Biochemist: A phenylalanine on one of the target's strands stands out at this site, with a lysine in the loop just before it. The target is a DUF3617 family protein from Burkholderiales, with this sequence: MKITPLAALAMGIVLSSGASSQDSTRTKLAERHPLVGTWRIDIPELKCFEEYEIRPDGTKSSVSGAERNESEFAISPAPGGTGVYKWTDKITKTNGKPDCSGATATRGHVAVSYVRLHSSGKKFFLCRSEDMKSCFAEVQKVK

The binder is a nanobody, and it starts as: QVQLVESGGGLVQPGRSLRLSCAASGYTLSNYNMAWYRQAPGKQRELVASILTDGEAYYADSVKGRFTISRDNGKNTVYLQMNSLKPEDTAVYYCNVPLLGYWGQGTQVTVSS

Here is the predicted structure of the unmutated complex.
Amino acid sequence: MKITPLAALAMGIVLSSGASSQDSTRTKLAERHPLVGTWRIDIPELKCFEEYEIRPDGTKSSVSGAERNESEFAISPAPGGTGVYKWTDKITKTNGKPDCSGATATRGHVAVSYVRLHSSGKKFFLCRSEDMKSCFAEVQKVK
Amino acid sequence: QVQLVESGGGLVQPGRSLRLSCAASGYTLSNYNMAWYRQAPGKQRELVASILTDGEAYYADSVKGRFTISRDNGKNTVYLQMNSLKPEDTAVYYCNVPLLGYWGQGTQVTVSS
Repeated sequence: MKITPLAALAMGIVLSSGASSQDSTRTKLAERHPLVGTWRIDIPELKCFEEYEIRPDGTKSSVSGAERNESEFAISPAPGGTGVYKWTDKITKTNGKPDCSGATATRGHVAVSYVRLHSSGKKFFLCRSEDMKSCFAEVQKVK
Repeated sequence: QVQLVESGGGLVQPGRSLRLSCAASGYTLSNYNMAWYRQAPGKQRELVASILTDGEAYYADSVKGRFTISRDNGKNTVYLQMNSLKPEDTAVYYCNVPLLGYWGQGTQVTVSS
């Protein structure tokens, strides 16, 4: 299987040019921002799940199988104007253990993915591009 | 275990229509985004159409306006309606569950006079 549900952020590698500045790489969110909270993907066919805690300070915890990661994120509106947000995610800690697909993460890895929040606020879609053709996951709010 | 079986392929003349079906067993397709891909001989597999769990559909530029993806949750089946077929649509067509990486065995579509 080439497509992995691993935090969904691993496939969109962006060669960022921001390494030469002291720019913030994370977005602070309001406490009641719709993305703040705990989110989950159940994958019963793999006897597995992924879970994310998205926090207002721009940090995220991830669980997938045996994998436990911490990351920092930045989020911005995508240029397409379709209610899609660009999500840039940098892993700051990993336990190095396999995710639901058997893959492992590398500390410092930066991934880009795209998020469309459903109007209900109870789910969002994860996609590899802003045009929504490559959406691979639906993520449900837990709390 | 999701099993995906494509059907409805065949040989047709340019300008005609076909409807492909992707029947699933072992799990409920309505919980997953679904996609159709195609692969012509000597080429890489390419996305044709996708449908999200909320029913929104997306298409490759080469098929937009001619093809329609849909699903029937009661039959646990996804469809690809292919109208105004052209020789360049000749390929093996596969359905796919992107999250799980599951693929059907494919159905051949050949468009020629």

How are its variants judged?

Structural biologist: Structures and outcomes alike come from computation, with nothing measured at the bench. Each design is built on the best so far, the incumbent, and compared with it. Numbering is sequential along each chain, without any antibody scheme.

Biochemist: In the binder's CDR3, L99 rests against that phenylalanine, target F136. Can you tell me whether L99R damages the interface?

Structural biologist: Yes, predicted binding suffers badly, so the starting design stays. No reliable bound arrangement emerges, but I suspect a charged side chain is poorly suited to this hydrophobic spot.

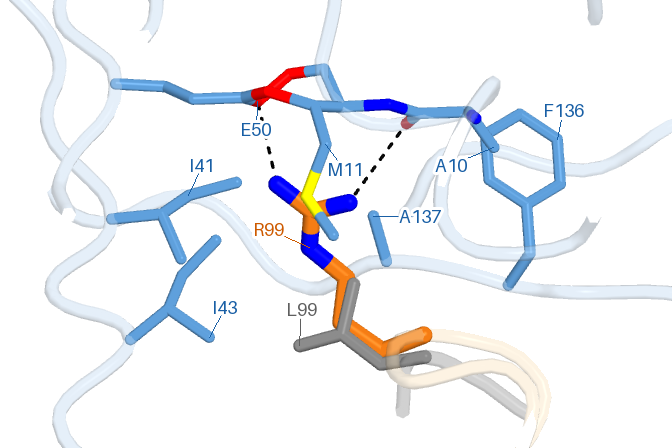
L99R near target I41, I43, F136 and A137, with the old side chain gray, the new one orange and target residues blue. The close-ups each come from a single predicted structure, whose polar contacts are dashed; the text counts only contacts that most of the models share.

Biochemist: Is L99F/Y102D predicted to bind more strongly? It changes the same leucine and the CDR3 tyrosine lying against target M1.

Structural biologist: No, it is predicted to bind far more weakly, and the binder cannot be placed with confidence. The ring may be too bulky or the aspartate unwelcome beside methionine; this pair cannot tell us which.

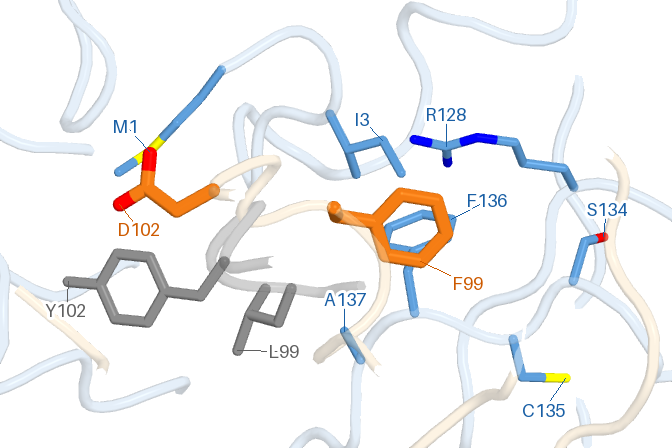
L99F/Y102D laid onto the incumbent's pose, with target M1, I3 and F136.

Biochemist: In CDR2, Y59 hydrogen bonds through its backbone to target K133. If we introduce Y59L/Y102T, again replacing the tyrosine on target M1, should we expect improvement?

Structural biologist: Yes, improvement is expected, and this becomes the incumbent. L59 keeps the backbone bond, which needs no particular side chain, while T102 only grazes M1. These contacts don't explain the gain, and neither substitution can be credited alone.

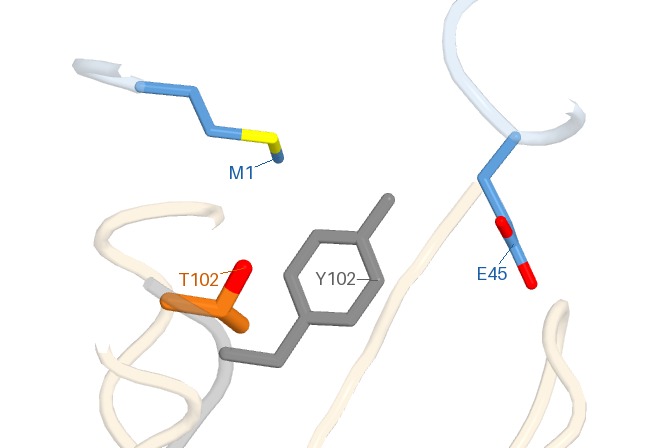
Y102T with target M1 and E45.

Biochemist: S50, also in CDR2, hydrogen bonds to the backbone of target K133. Does S50Q harm the interface?

Structural biologist: Yes, modelled binding suffers, so serine stays. Glutamine lies against target S134 and C135 and bonds to the C135 backbone instead, while binder L59 loses its bond to K133. The longer side chain probably disturbs how this target loop sits against CDR2.

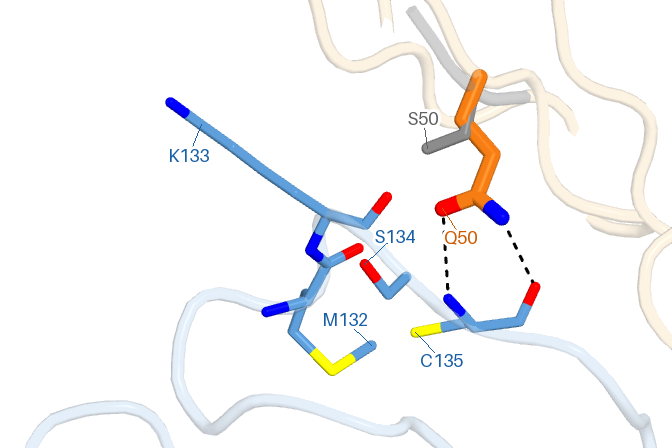
S50Q beside target K133, S134 and C135.

Biochemist: Binder Y58 leans on target M132 and K133, while L100 in CDR3 brushes M1, K2, I3, I43 and L46. Is Y58H/L100P predicted to bind more tightly?

Structural biologist: No, the prediction is much weaker binding, with no dependable pose. Proline might distort CDR3, or histidine might pack less well, but their effects are not separated.

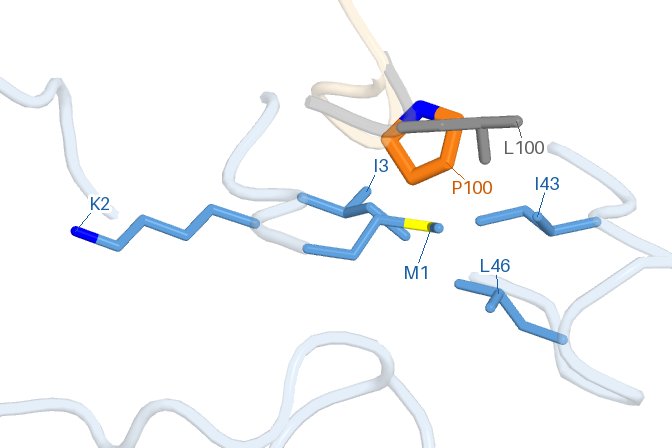
L100P laid onto the incumbent's pose, with target M1, I3, I43 and L46.

Biochemist: P98 in CDR3 also sits against target F136. Should we expect P98F to improve the binder?

Structural biologist: No, expect a steep decline. The complex is too uncertain for its contacts to be read. Proline plausibly holds the loop in shape, in a space that cannot take a large ring.

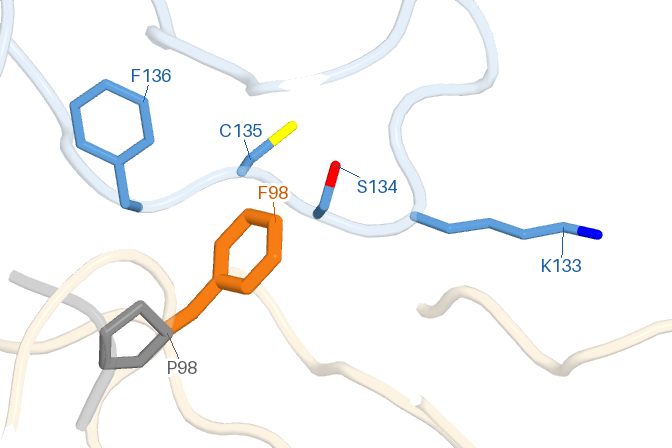
P98F laid onto the incumbent's pose, near target C135 and F136.

Biochemist: Would Y58F damage the interface where the binder's tyrosine meets target M132 and K133?

Structural biologist: No, it is predicted to benefit binding, and it joins the incumbent. Phenylalanine covers the same residues. Only the hydroxyl is gone, so a plain ring may better suit methionine and the hydrocarbon stem of lysine.

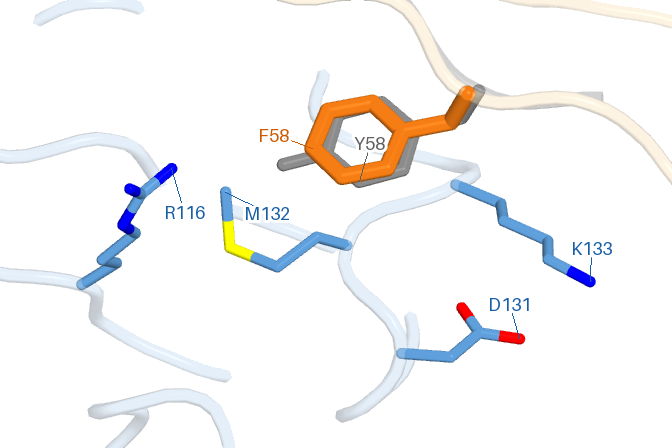
Y58F with target R116, M132 and K133.

Biochemist: In this incumbent, D54 in CDR2 only skims target K123 and F125. L99 contacts target L6 and F136, and shares a backbone-to-backbone hydrogen bond with F136. Is D54N/L99T predicted to bind more strongly?

Structural biologist: No, computed binding is far weaker, and no trustworthy pose is found. Short, polar threonine may fill leucine's place poorly. That would fit the other substitutions at 99, although D54N could contribute.

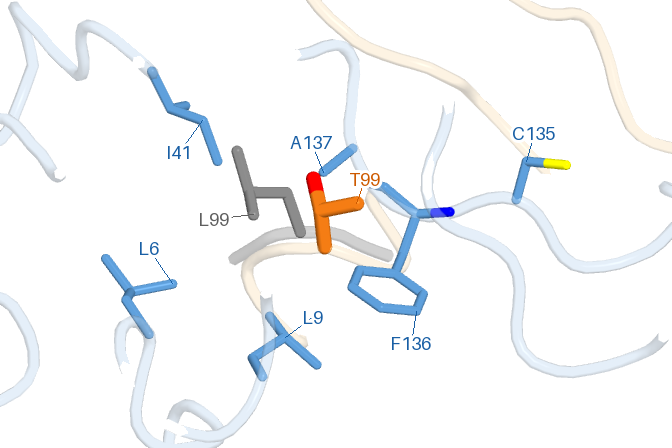
L99T laid onto the incumbent's pose, with target L6, F136 and A137.

Biochemist: N33 in CDR1 touches target C135 and hydrogen bonds to its backbone. If we introduce N33P, should the binder improve?

Structural biologist: Yes, improvement is expected, and N33P is carried forward. Proline gives up the hydrogen bond but lies across target C135, F136 and A137. Broader nonpolar contact, perhaps with a stiffer loop, seems to outweigh the loss.

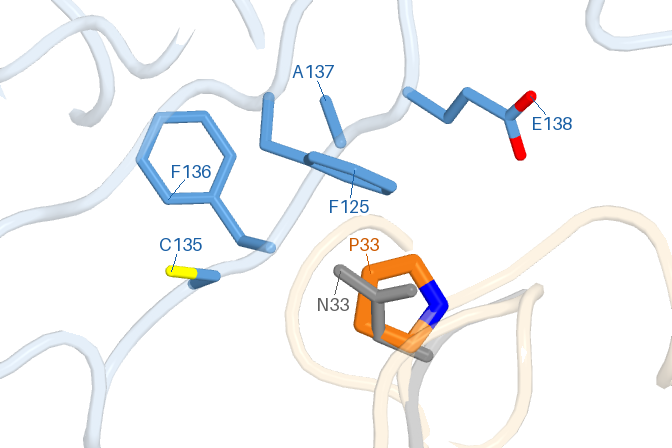
N33P beside target C135, F136 and A137.

Biochemist: Next door, binder Y32 rests on target E45 and hydrogen bonds to it, while L52 in CDR2 contacts target F125 and C135. Does Y32R/L52M hurt the interface?

Structural biologist: Yes, predicted binding suffers greatly. Yet arginine forms a salt bridge with E45 and bonds to the target D42 backbone, methionine keeps leucine's partners, and binder D54 gains a hydrogen bond to target H118. Binder T28 does lose its backbone bond to E45, but the contacts don't account for so large a drop or identify the substitution responsible.

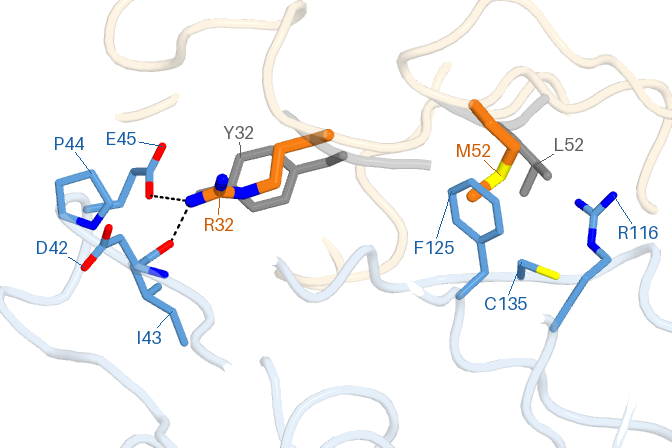
Y32R/L52M with target D42, E45, F125 and C135.

Biochemist: G101 in CDR3 makes glancing contact with target K2, I3 and T4. Is G101R predicted to strengthen binding?

Structural biologist: No, it appears comparable in the prediction, so glycine stays. Arginine just reaches target A7, and the binder's framework residue W103 loses contact with target M1. There seems to be room here, but little for arginine to grip.

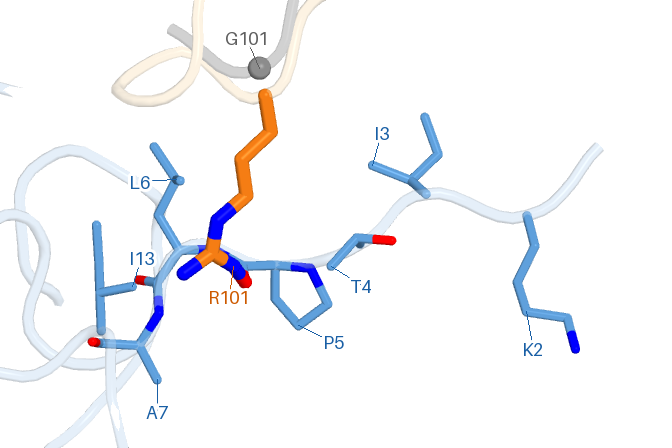
G101R near target K2, I3, T4 and A7.

Biochemist: Binder F58 lies against target M132 and K133. Should we expect a gain from F58M?

Structural biologist: No, expect a decline. Methionine touches the same pair, and binder T53 gains a backbone bond to target E138, but binder L52 loses contact with C135. A flat, rigid ring probably supports this patch better than a flexible chain.

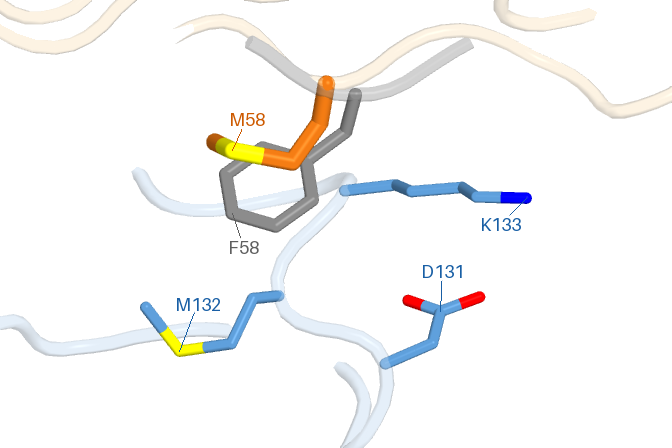
F58M with target D131, M132 and K133.

Biochemist: Binder D54 now has just a light contact with target F125. Can you tell me whether D54R damages the interface?

Structural biologist: Yes, binding is predicted to suffer. Arginine brings a positive charge close to target K123. Binder P33 and T53 gain contacts with target E138, but P33 and L52 lose C135, and L59 loses its bond to K133. Repulsion may be nudging the binder out of position.

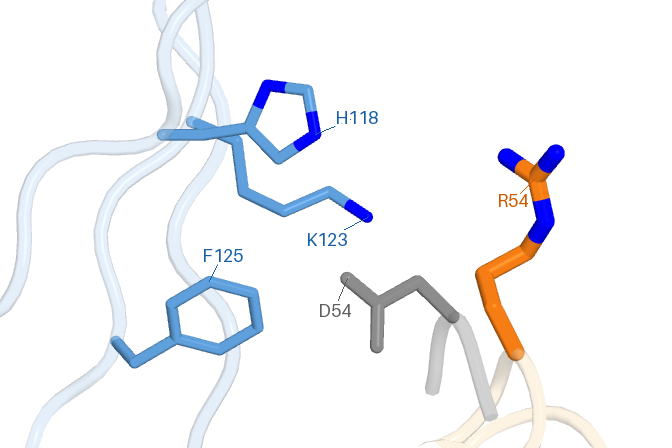
D54R near target H118, K123 and F125.

Biochemist: Back at the binder glycine that skims target K2, I3 and T4, is G101S predicted to bind more strongly?

Structural biologist: No, modelled binding is comparable, and the incumbent stands. Serine adds a hydrogen bond to the K2 backbone, which may merely replace one made with water.

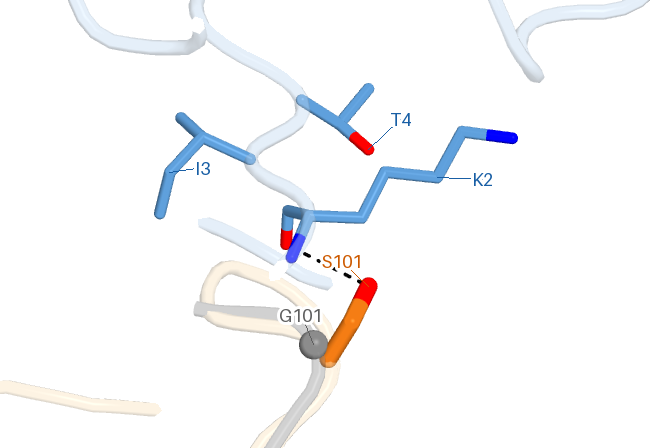
G101S with target K2, I3 and T4.

Biochemist: Y32D/G101S pairs that substitution with a change to the tyrosine bonded to target E45. Should we expect the binder to improve?

Structural biologist: No, expect a large decline. D32 has no stable target contact, and S101 only brushes I3 and T4. Binder T28 loses its bond to E45, though binder K64 is no longer near the like charge of target K133. Since G101S alone is neutral, Y32D is the likely cause, presumably through repulsion from E45.

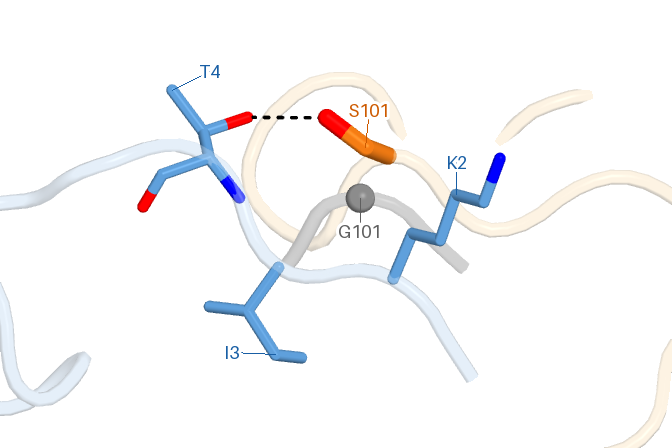
G101S, from Y32D/G101S, beside target K2, I3 and T4.

Biochemist: Does Y32S, replacing the same ring on target E45, damage the interface?

Structural biologist: No, predicted binding holds, though the incumbent keeps tyrosine. Serine makes no lasting contact. Binder T28 loses its bond to E45 and L99 its packing against F136, while P33 and T53 gain contacts with target E138. So the tyrosine seems dispensable, and the trouble with aspartate, and possibly arginine, more likely lies in what they introduce.

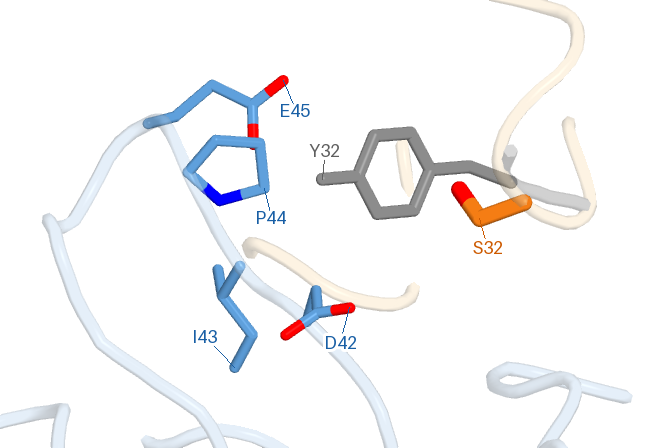
Y32S near target D42, P44 and E45.

Biochemist: Y27 in CDR1 rests against target E45, and binder L59 has its backbone bond to K133. Is Y27M/L59Y predicted to bind more strongly?

Structural biologist: Yes, stronger binding is predicted, making this the incumbent. Methionine still lies against E45, and the restored tyrosine keeps the backbone bond. The contacts offer no clear reason for the gain, which belongs to the pair.

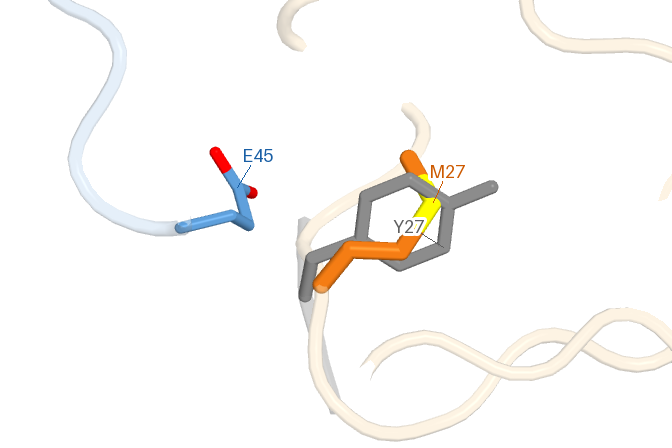
Y27M beside target E45.

Biochemist: Which design comes out best overall?

Structural biologist: That one, which carries Y27M/N33P/Y58F/Y102T relative to the start, with position 59 back to tyrosine. It is predicted to bind far better than the starting design, with a confidently modelled interface. Its sequence is: QVQLVESGGGLVQPGRSLRLSCAASGMTLSNYPMAWYRQAPGKQRELVASILTDGEAFYADSVKGRFTISRDNGKNTVYLQMNSLKPEDTAVYYCNVPLLGTWGQGTQVTVSS

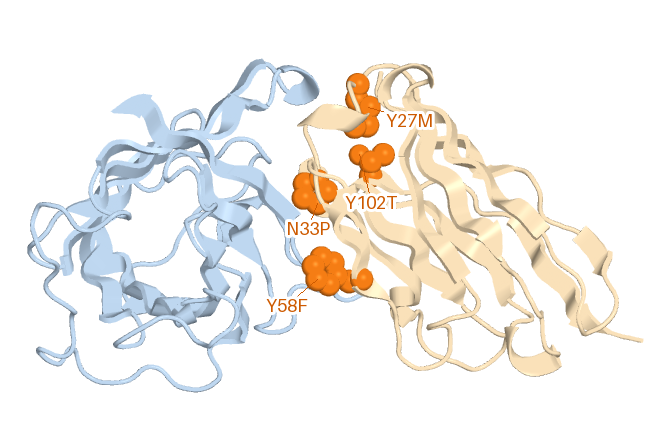
The whole final complex, with the target pale blue, the binder pale orange and the side chains of Y27M/N33P/Y58F/Y102T as orange spheres.

Biochemist: So what does this target want from a binder?

Structural biologist: The predictions favor closely fitting nonpolar side chains around target F136: proline at binder positions 33 and 98, and leucine at 99. Nearby, binder L52 covers target F125 and C135, L100 meets L46, and W103 meets M1 and I3.

At the target loop bearing M132 and K133, they favor phenylalanine at binder position 58 and a small serine at 50, alongside the backbone bond from 59. The best design also keeps salt bridges from binder D61 to K133 and E56 to R116, and a hydrogen bond from T53 to E138, though none is tested by substitution. Binder V2, M27, T28 and Y32 surround target E45, with serine tolerated at 32. Position 101 accepts serine or arginine without benefit.

The predictions argue against arginine at binder positions 99 and 54, a bulky ring at 98, glutamine at 50, methionine at 58 and negative charge at 32. Other substitutions at 99, proline at 100 and arginine at 32 are suspect, but appear only in pairs. Overall, they favor snug nonpolar packing here more consistently than added hydrogen bonds or salt bridges.